Editing a minibinder against 8-oxo-dGTP diphosphatase

The target is 8-oxo-dGTP diphosphatase from the Parcubacteria group.

Target sequence: MENQNINSTRPQFPAGINVFVIRDGKLLLGKRKSSYHDSEWGLPGGHLEHGEMMMEAATRELKEETNLDAGSMTFVIAENDPRDDGNHYVHFGFRAEDVKGEVVNTEPDKCYSWEWFTLDALPEPLFIGHKKLIEGFVQGKLFHE

Starting binder sequence: MFDLSLFDEMEKDPVPQEVKNIMYVLLQLFYRMKEKGWSDDDLQWWVEFMKAHYEELKKQFGQ

Co-folded model of the target and the binder:
Amino acid sequence: MENQNINSTRPQFPAGINVFVIRDGKLLLGKRKSSYHDSEWGLPGGHLEHGEMMMEAATRELKEETNLDAGSMTFVIAENDPRDDGNHYVHFGFRAEDVKGEVVNTEPDKCYSWEWFTLDALPEPLFIGHKKLIEGFVQGKLFHE
Amino acid sequence: MFDLSLFDEMEKDPVPQEVKNIMYVLLQLFYRMKEKGWSDDDLQWWVEFMKAHYEELKKQFGQ
Repeated sequence: MENQNINSTRPQFPAGINVFVIRDGKLLLGKRKSSYHDSEWGLPGGHLEHGEMMMEAATRELKEETNLDAGSMTFVIAENDPRDDGNHYVHFGFRAEDVKGEVVNTEPDKCYSWEWFTLDALPEPLFIGHKKLIEGFVQGKLFHE
Repeated sequence: MFDLSLFDEMEKDPVPQEVKNIMYVLLQLFYRMKEKGWSDDDLQWWVEFMKAHYEELKKQFGQ
């Protein structure tokens, strides 16, 4: 994913927001359709926008990508993501609570499908950008370095 | 001047070390943004963002 902000009067905050949706003991993952890490499985989510708090961003991204409505969001894990290019990001994982609706693939140009997986049989490969966050969540970690 | 006193208070609070580690990553990012020349308005917003997130973490994980 590119880090450019098309409303480029302000730089993009170095924070990614990702959402864990658990339904009937299964985690929602999407198969990426992208020139970057195509066909890898990742979480719903995106970048924190200006003026937006993390719970707002999580709710917005979930709705935009899957059509699901969350009643609230609970913080579950953060991942420190220092990068070789001199940029440094933090990724936040939130669990969606009181989720309503049926999954719709709302952005078929960016996602092949949304599927549900048991936590002990996650698909391979996981998107490298979410792999540590997902593994940390499964392990019950609050923070992944 | 930015009010970063939450970090002094945090060291006295009964929260897990992992909560403190998360907050210190956010502080590190503040200084990197400042070094990169981010506006005072955006830096101030990040300060408020850190405060808000810490209040949520205290509520969720405070002892």

All structures and outcomes here are computed rather than measured, so read every effect on binding as a prediction.

1. The binder edits p.Arg32Glu + p.Glu56Met come out far behind the starting design in the prediction. Originally, binder Arg32 hydrogen-bonds to the backbone of target Gly86 and rests against target His88, while binder Glu56 touches target Met55. The candidate cannot be placed reliably on the target, leaving the cause open. Edits carry forward only when their candidate comes out ahead, so the starting design stays.

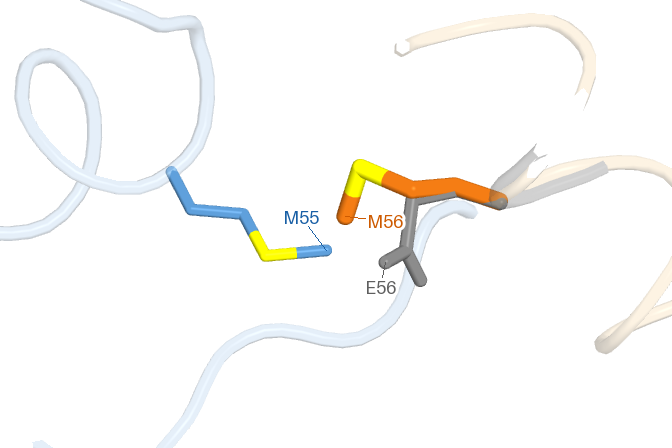
Binder edit p.Glu56Met overlaid on the earlier pose near target Met55, with the old side chain gray, the new one orange and target residues blue. Only one of the repeated predictions is pictured each time, with dashes for its possible hydrogen bonds; the text follows the consensus of the predictions, so the two can differ.

2. With p.Asp41Glu + p.Glu56Met, the candidate falls far behind in the prediction. Binder Asp41, in helix 3, has no regular partner on the target, and the new binding arrangement is uncertain. Both candidates so far share Met56, which casts suspicion on methionine in these surroundings, although neither tests it alone.

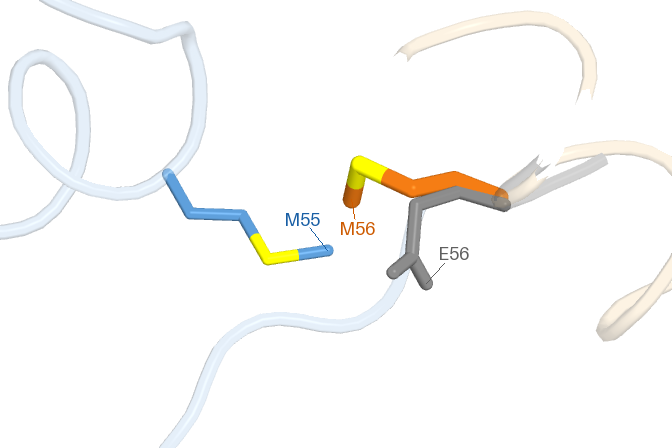
Binder edit p.Glu56Met overlaid on the earlier pose beside target Met55.

3. The pair p.Leu29Gln + p.Arg32His comes out far behind in the prediction. In helix 2, binder Gln29 keeps leucine's contacts with target Pro14, His88 and Val90, and both new side chains add hydrogen bonds to the target backbone. Elsewhere, binder Phe49 and His53 lose target Phe92, and binder Glu18 loses target Phe143. The added bonds may not repay the lost packing and the cost of burying a polar amide.

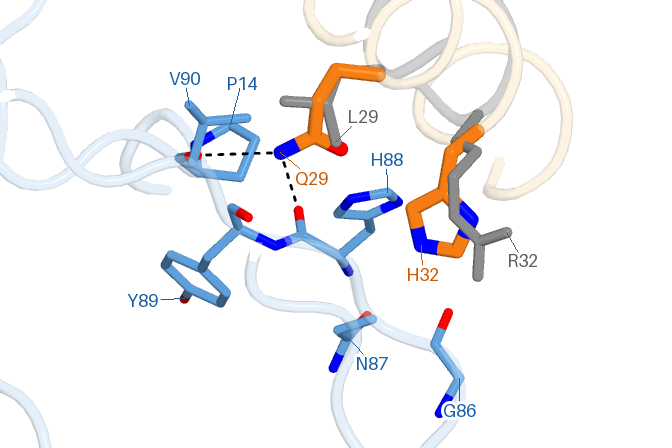
Binder edits p.Leu29Gln + p.Arg32His with target Pro14, Gly86, His88 and Val90.

4. The prediction puts p.Glu18Lys + p.Phe61Tyr far behind. Before editing, binder Glu18 lies against target Leu142 and Phe143, and binder Phe61 against target Phe75 and Leu142. A reversed charge or an added hydroxyl could disturb this nonpolar patch, but no dependable pose emerges to distinguish the two.

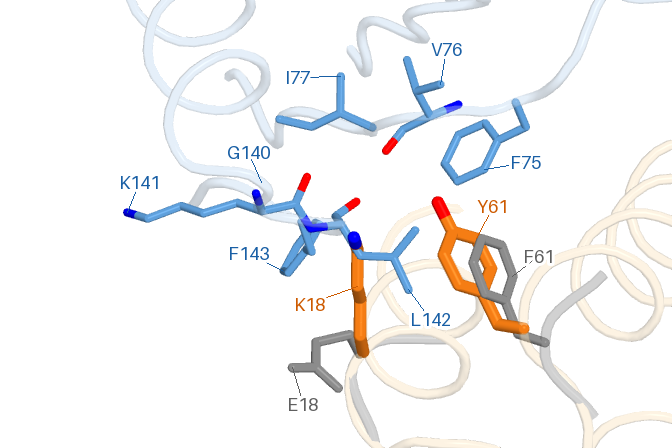
Binder edits p.Glu18Lys + p.Phe61Tyr overlaid on the earlier pose near target Phe75, Leu142 and Phe143.

5. Combining p.Leu29Ile + p.Arg32Glu + p.Asp41Glu leaves the candidate far behind in the prediction. Binder Leu29 and Arg32 both touch target His88, so the edits alter shape and charge around the same residue while lengthening an acid in helix 3. The modeled placement is too uncertain to explain the result.

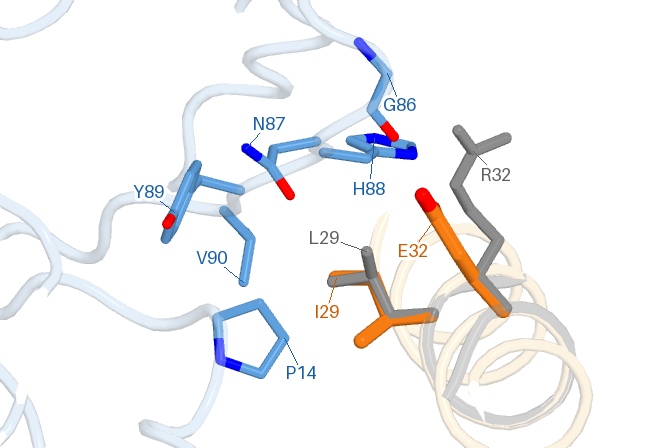
Binder edits p.Leu29Ile + p.Arg32Glu overlaid on the earlier pose near target Pro14, His88 and Val90.

6. The candidate with p.Trp38Leu + p.Gln60Leu comes out far behind in the prediction. Binder Trp38, in a loop, covers the target stretch from Pro11 to Pro14, and binder Gln60 hydrogen-bonds to the backbone of target Phe75. Leucine offers neither a broad ring nor a polar side chain. Either loss could matter, though there is no trustworthy pose to confirm it.

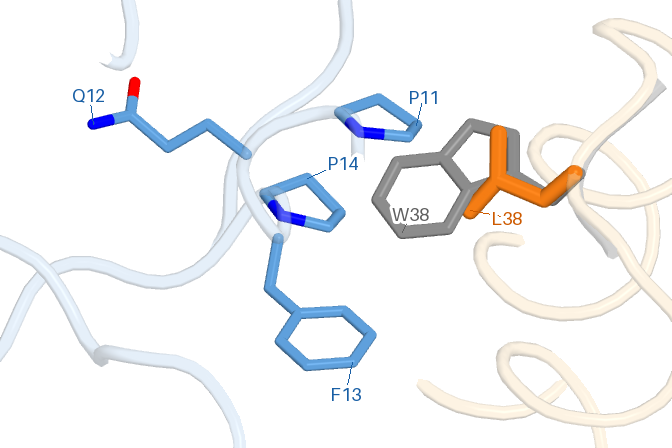
Binder edit p.Trp38Leu overlaid on the earlier pose along target Pro11, Gln12, Phe13 and Pro14.

7. With p.Arg32Glu + p.Trp45Asp, the candidate comes out ahead in the prediction. Binder position 45, in helix 3, gives up tryptophan's broad contact with target Phe13, Leu48 and Gly51 through Met53, and its aspartate forms a salt bridge with target Arg10. Binder Glu32 hydrogen-bonds to target His88, replacing arginine's bond to target Gly86. Pairing charges at Arg10 plausibly helps, but neither edit is tested alone. Both carry forward into the best design so far.

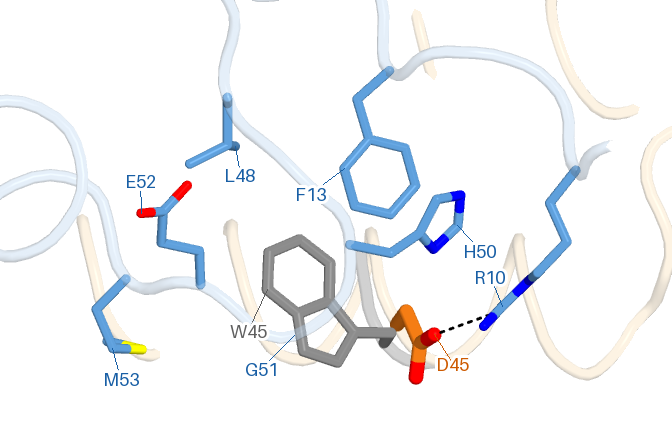
Binder edit p.Trp45Asp with target Arg10, Phe13, Leu48 and His50.

8. The edits p.Gln28Leu + p.Asp42Tyr + p.Glu56Leu land far behind the best design so far in the prediction. Binder Leu28 still touches target His88, and binder Leu56 reaches target Phe94 as well as Met55. Binder Tyr42 gains packing and backbone hydrogen bonds along target Pro11 to Phe13, but forfeits aspartate's salt bridge to target Arg10. That charge pair may be worth more than the added contacts.

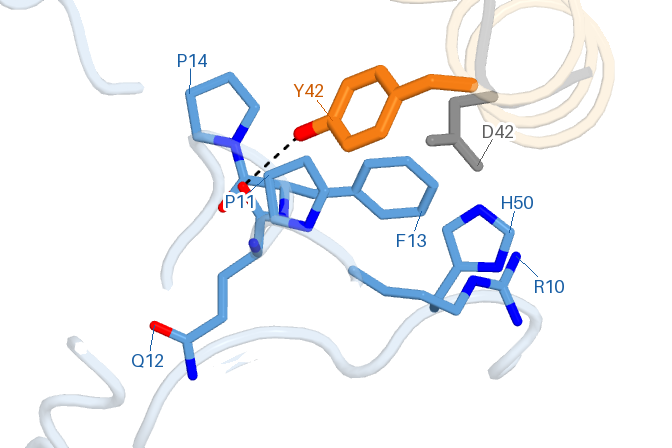
Binder edit p.Asp42Tyr with target Arg10, Pro11, Gln12 and Phe13.

9. The prediction places p.Asn21Asp + p.Asp41Glu ahead. Binder Asp21, in helix 2, keeps asparagine's contact with target Phe143 but sits near the like charge of target Glu145. Binder Glu41 only grazes target Arg10. A longer acid might improve attraction there, but these contacts do not clearly explain the gain. Both edits are kept.

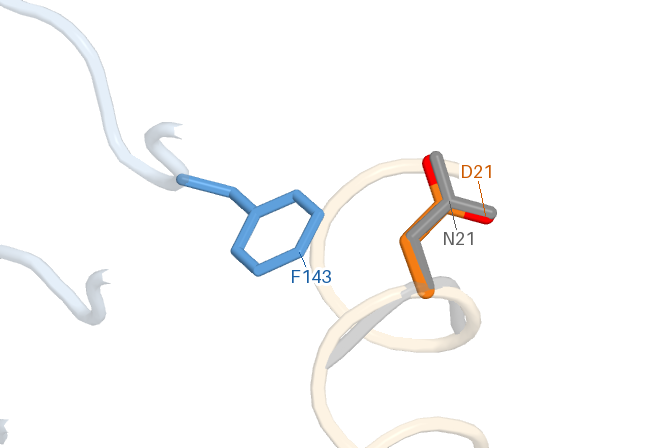
Binder edit p.Asn21Asp beside target Phe143.

10. The combination p.Asp21Met + p.Ile22Met + p.His53Tyr comes out behind in the prediction. The new side chains keep their predecessors' packing partners, while binder Met21 adds packing against target Glu145 and binder Met22 reaches target Leu142. However, binder Val25 loses target Phe143 and binder Gln28 loses target His88, suggesting that the larger residues disturb the seating of helix 2.

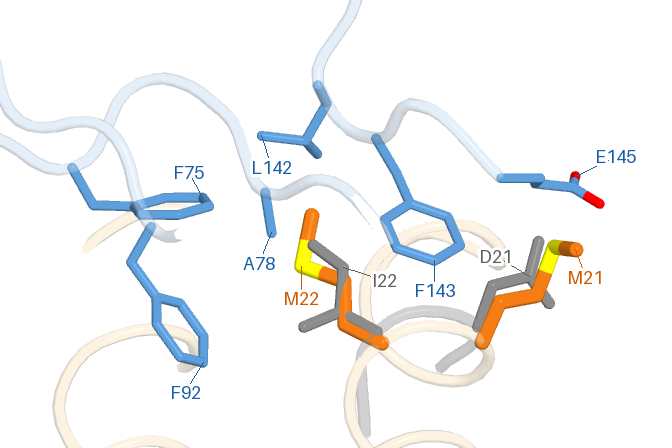
Binder edits p.Asp21Met + p.Ile22Met with target Phe75, Leu142, Phe143 and Glu145.

11. With p.Leu29Ile + p.Glu56Met, the candidate comes out far behind in the prediction. The binder shifts, its Ile29 keeping target Val90 but losing leucine's contacts with target Pro14 and His88. Binder Met56 leaves target Met55 and finds no lasting partner, and binder Glu18, Ile22 and Val25 also lose contacts. The pair appears to fit poorly among its present neighbors.

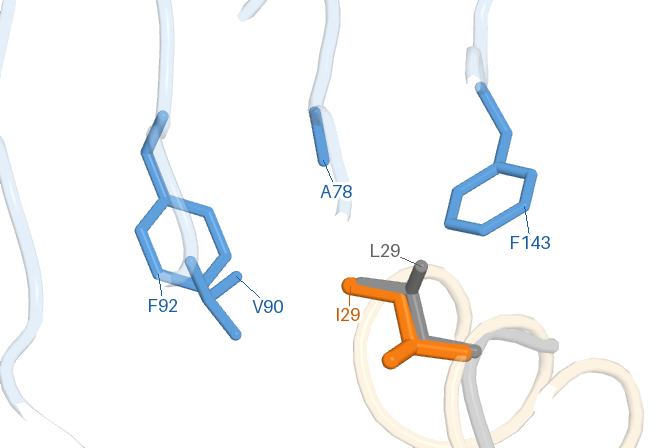
Binder edit p.Leu29Ile, with the old binder overlaid on the new pose, and target Ala78, Val90, Phe92 and Phe143.

12. The pair p.Gln28Leu + p.Asp42Glu falls far behind in the prediction. Binder Leu28 loses glutamine's contact with target His88. Binder Glu42 keeps the salt bridge to target Arg10 but leaves target His50, while binder Asp45 makes the opposite exchange, abandoning the arginine for the histidine. Side-chain length may therefore matter alongside charge, although the edit at position 28 could also contribute.

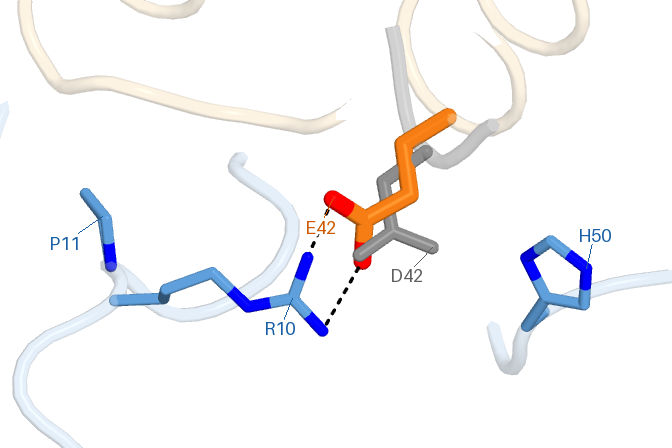
Binder edit p.Asp42Glu with target Arg10, Pro11 and His50.

13. The prediction puts p.Met10Gly + p.Trp46Phe + p.Phe61Asn far behind. Binder Met10 makes no consistent target contact, but glycine could loosen helix 1. The other edits shrink binder Trp46, which rests on target Phe13, Pro14 and Ala15, and remove the ring that meets target Phe75 and Leu142. Without a reliable pose, all remain possible causes.

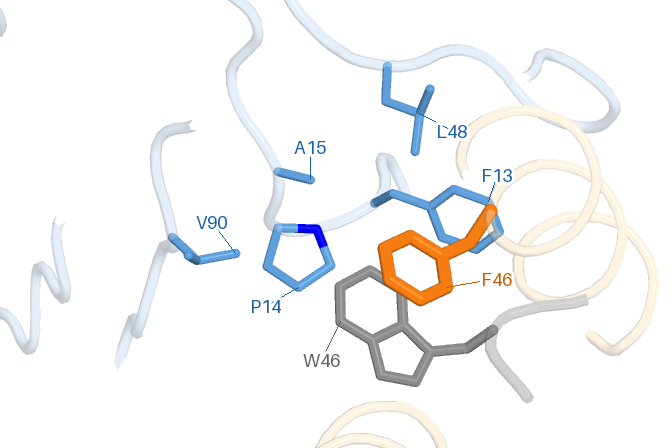
Binder edit p.Trp46Phe overlaid on the earlier pose near target Phe13, Pro14 and Ala15.

14. Together, p.Val25Glu + p.Leu26Phe + p.Leu29Arg come out far behind in the prediction. The original residues form a nonpolar face of helix 2 against a target surface that includes Pro14, Val90, Phe92 and Phe143. The candidate has no well-defined placement. Burying charges is probably costly here, and phenylalanine may add crowding.

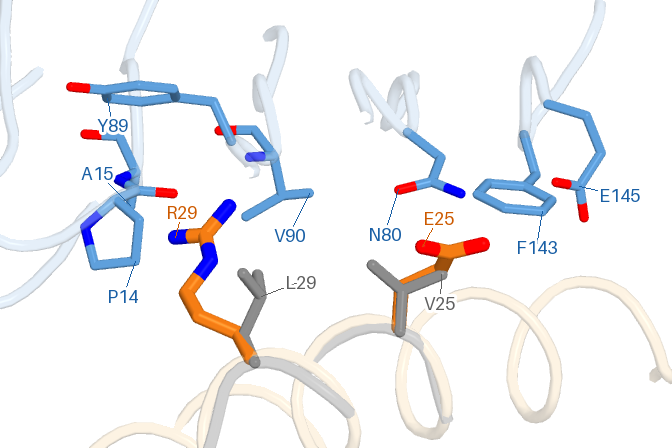
Binder edits p.Val25Glu + p.Leu29Arg overlaid on the earlier pose near target Pro14, Asn80, Val90 and Phe143.

15. The candidate with p.Trp46Met + p.His53Ala + p.Gln60Met ends up far behind in the prediction. Helix 3 gives up the tryptophan against target Phe13 to Ala15, the histidine against target Met54, Phe75 and Phe92, and the glutamine bonded to the target backbone. The resulting complex is too uncertain to show which loss matters.

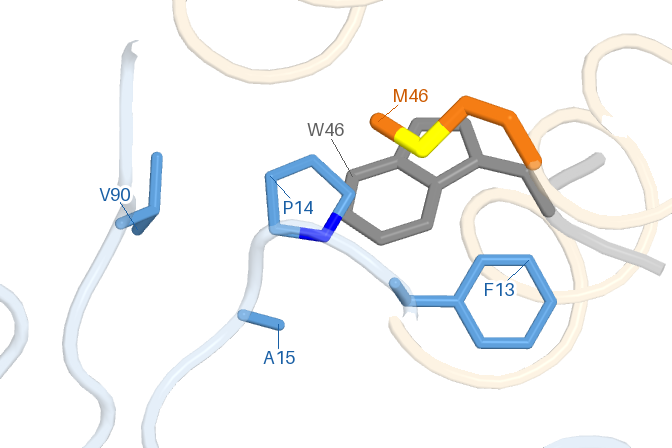
Binder edit p.Trp46Met with target Phe13, Pro14, Ala15 and Val90.

16. The edits p.Leu29Ile + p.His53Ala + p.Glu56Met come out ahead in the prediction. Binder Ala53 only brushes target Met54 and Phe92, while binder Met56 now nestles among target Met54, Met55, Phe75, Phe92 and Phe94. Binder Ile29 touches target His88 and Val90, and binder Phe49 gains target Phe13 and Ala15, although some contacts elsewhere lapse. This candidate differs from candidate 11 only by p.His53Ala, which isolates that edit's benefit in this combination. Alanine probably vacates space that methionine then fills. All three edits carry forward.

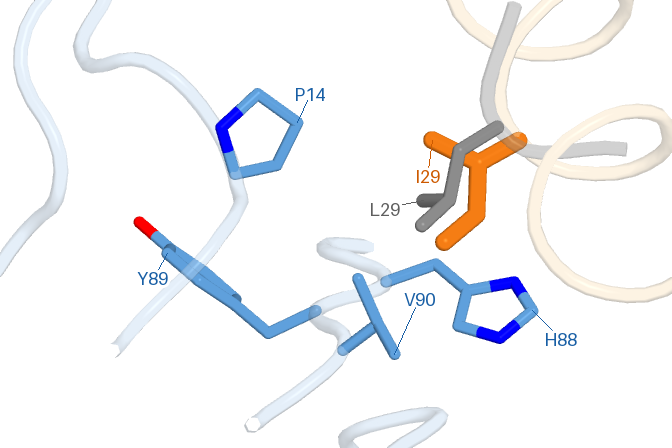
Binder edit p.Leu29Ile with target Pro14, His88, Tyr89 and Val90.

17. Introducing p.Leu26Lys + p.Asp42Ala + p.Asp45Met sends the candidate far behind in the prediction. Both binder aspartates form salt bridges with target Arg10, which their replacements cannot do. Lysine also brings a charge to where binder Leu26 meets target Val90 and Phe92. Both changes in chemistry look unfavorable, but no credible pose is available to check them.

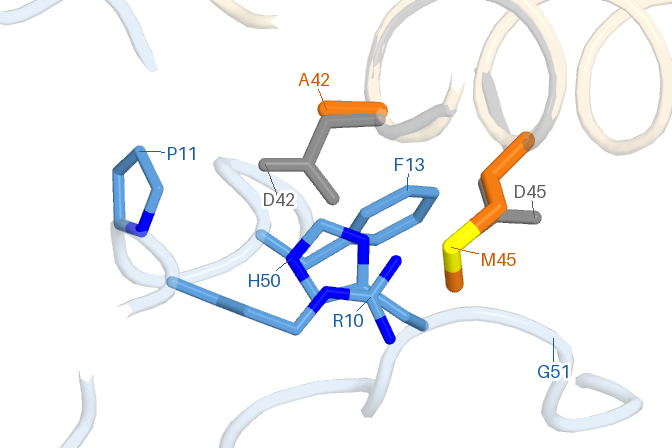
Binder edits p.Asp42Ala + p.Asp45Met overlaid on the earlier pose near target Arg10 and His50.

18. The pair p.Glu41Asp + p.Met56Gln comes out behind in the prediction. In the best design so far, binder Glu41 forms a salt bridge with target Arg10, which the shorter aspartate loses. Of methionine's partners, binder Gln56 retains only target Met55, although binder Gln60 gains packing against target Phe75. Shorter reach at 41 and reduced nonpolar contact at 56 may both contribute.

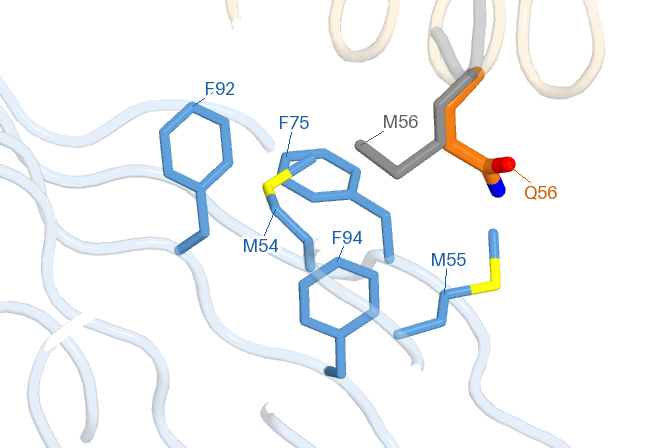
Binder edit p.Met56Gln with target Met54, Met55, Phe75, Phe92 and Phe94.

The best design overall is candidate 16, which comes out far ahead of the start in the prediction and has a confidently modeled interface. It carries p.Asn21Asp + p.Leu29Ile + p.Arg32Glu + p.Asp41Glu + p.Trp45Asp + p.His53Ala + p.Glu56Met.

Final binder sequence: MFDLSLFDEMEKDPVPQEVKDIMYVLLQIFYEMKEKGWSDEDLQDWVEFMKAAYEMLKKQFGQ

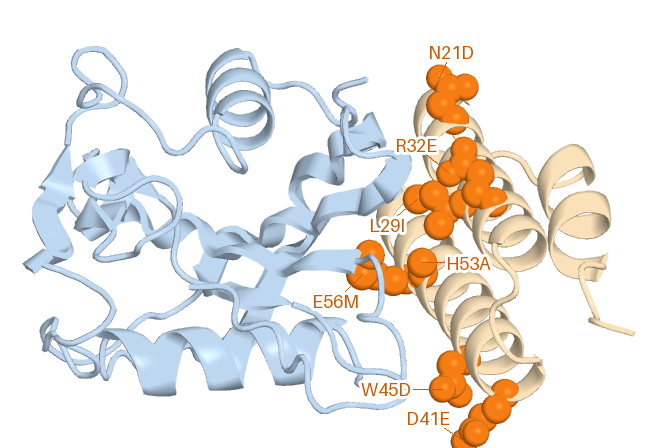
The whole final complex, with the target pale blue, the binder pale orange and side chains that differ from the start as orange spheres.

Against this target, the predictions favor a nonpolar center with well-placed polar edges. On helix 2, binder Ile22, Val25, Leu26 and Ile29 supply aliphatic side chains for the surface around target Val90, Phe92 and Phe143. The aromatic binder residues Trp38, Trp46 and Phe49 lie along the target segment from Pro11 to Ala15, while binder Leu57 and Phe61 meet target Phe75. Flexible, nonpolar Met56 on the binder fills the target's patch of methionines and phenylalanines, but is favored only alongside the small Ala53.

At the edges, the predictions favor the binder acids Glu41, Asp42 and Asp45 around target Arg10, with hydrogen bonds from binder Glu32 to target His88 and from binder Gln60 to the backbone of target Phe75. They disfavor candidates that put charged or polar groups at binder positions 25, 26 or 29, shrink the aromatics at 38 or 46, break the salt bridges to target Arg10, or combine binder Met56 with His53. Because the edits come in groups, most of these preferences are inferences about combinations rather than rules for single residues.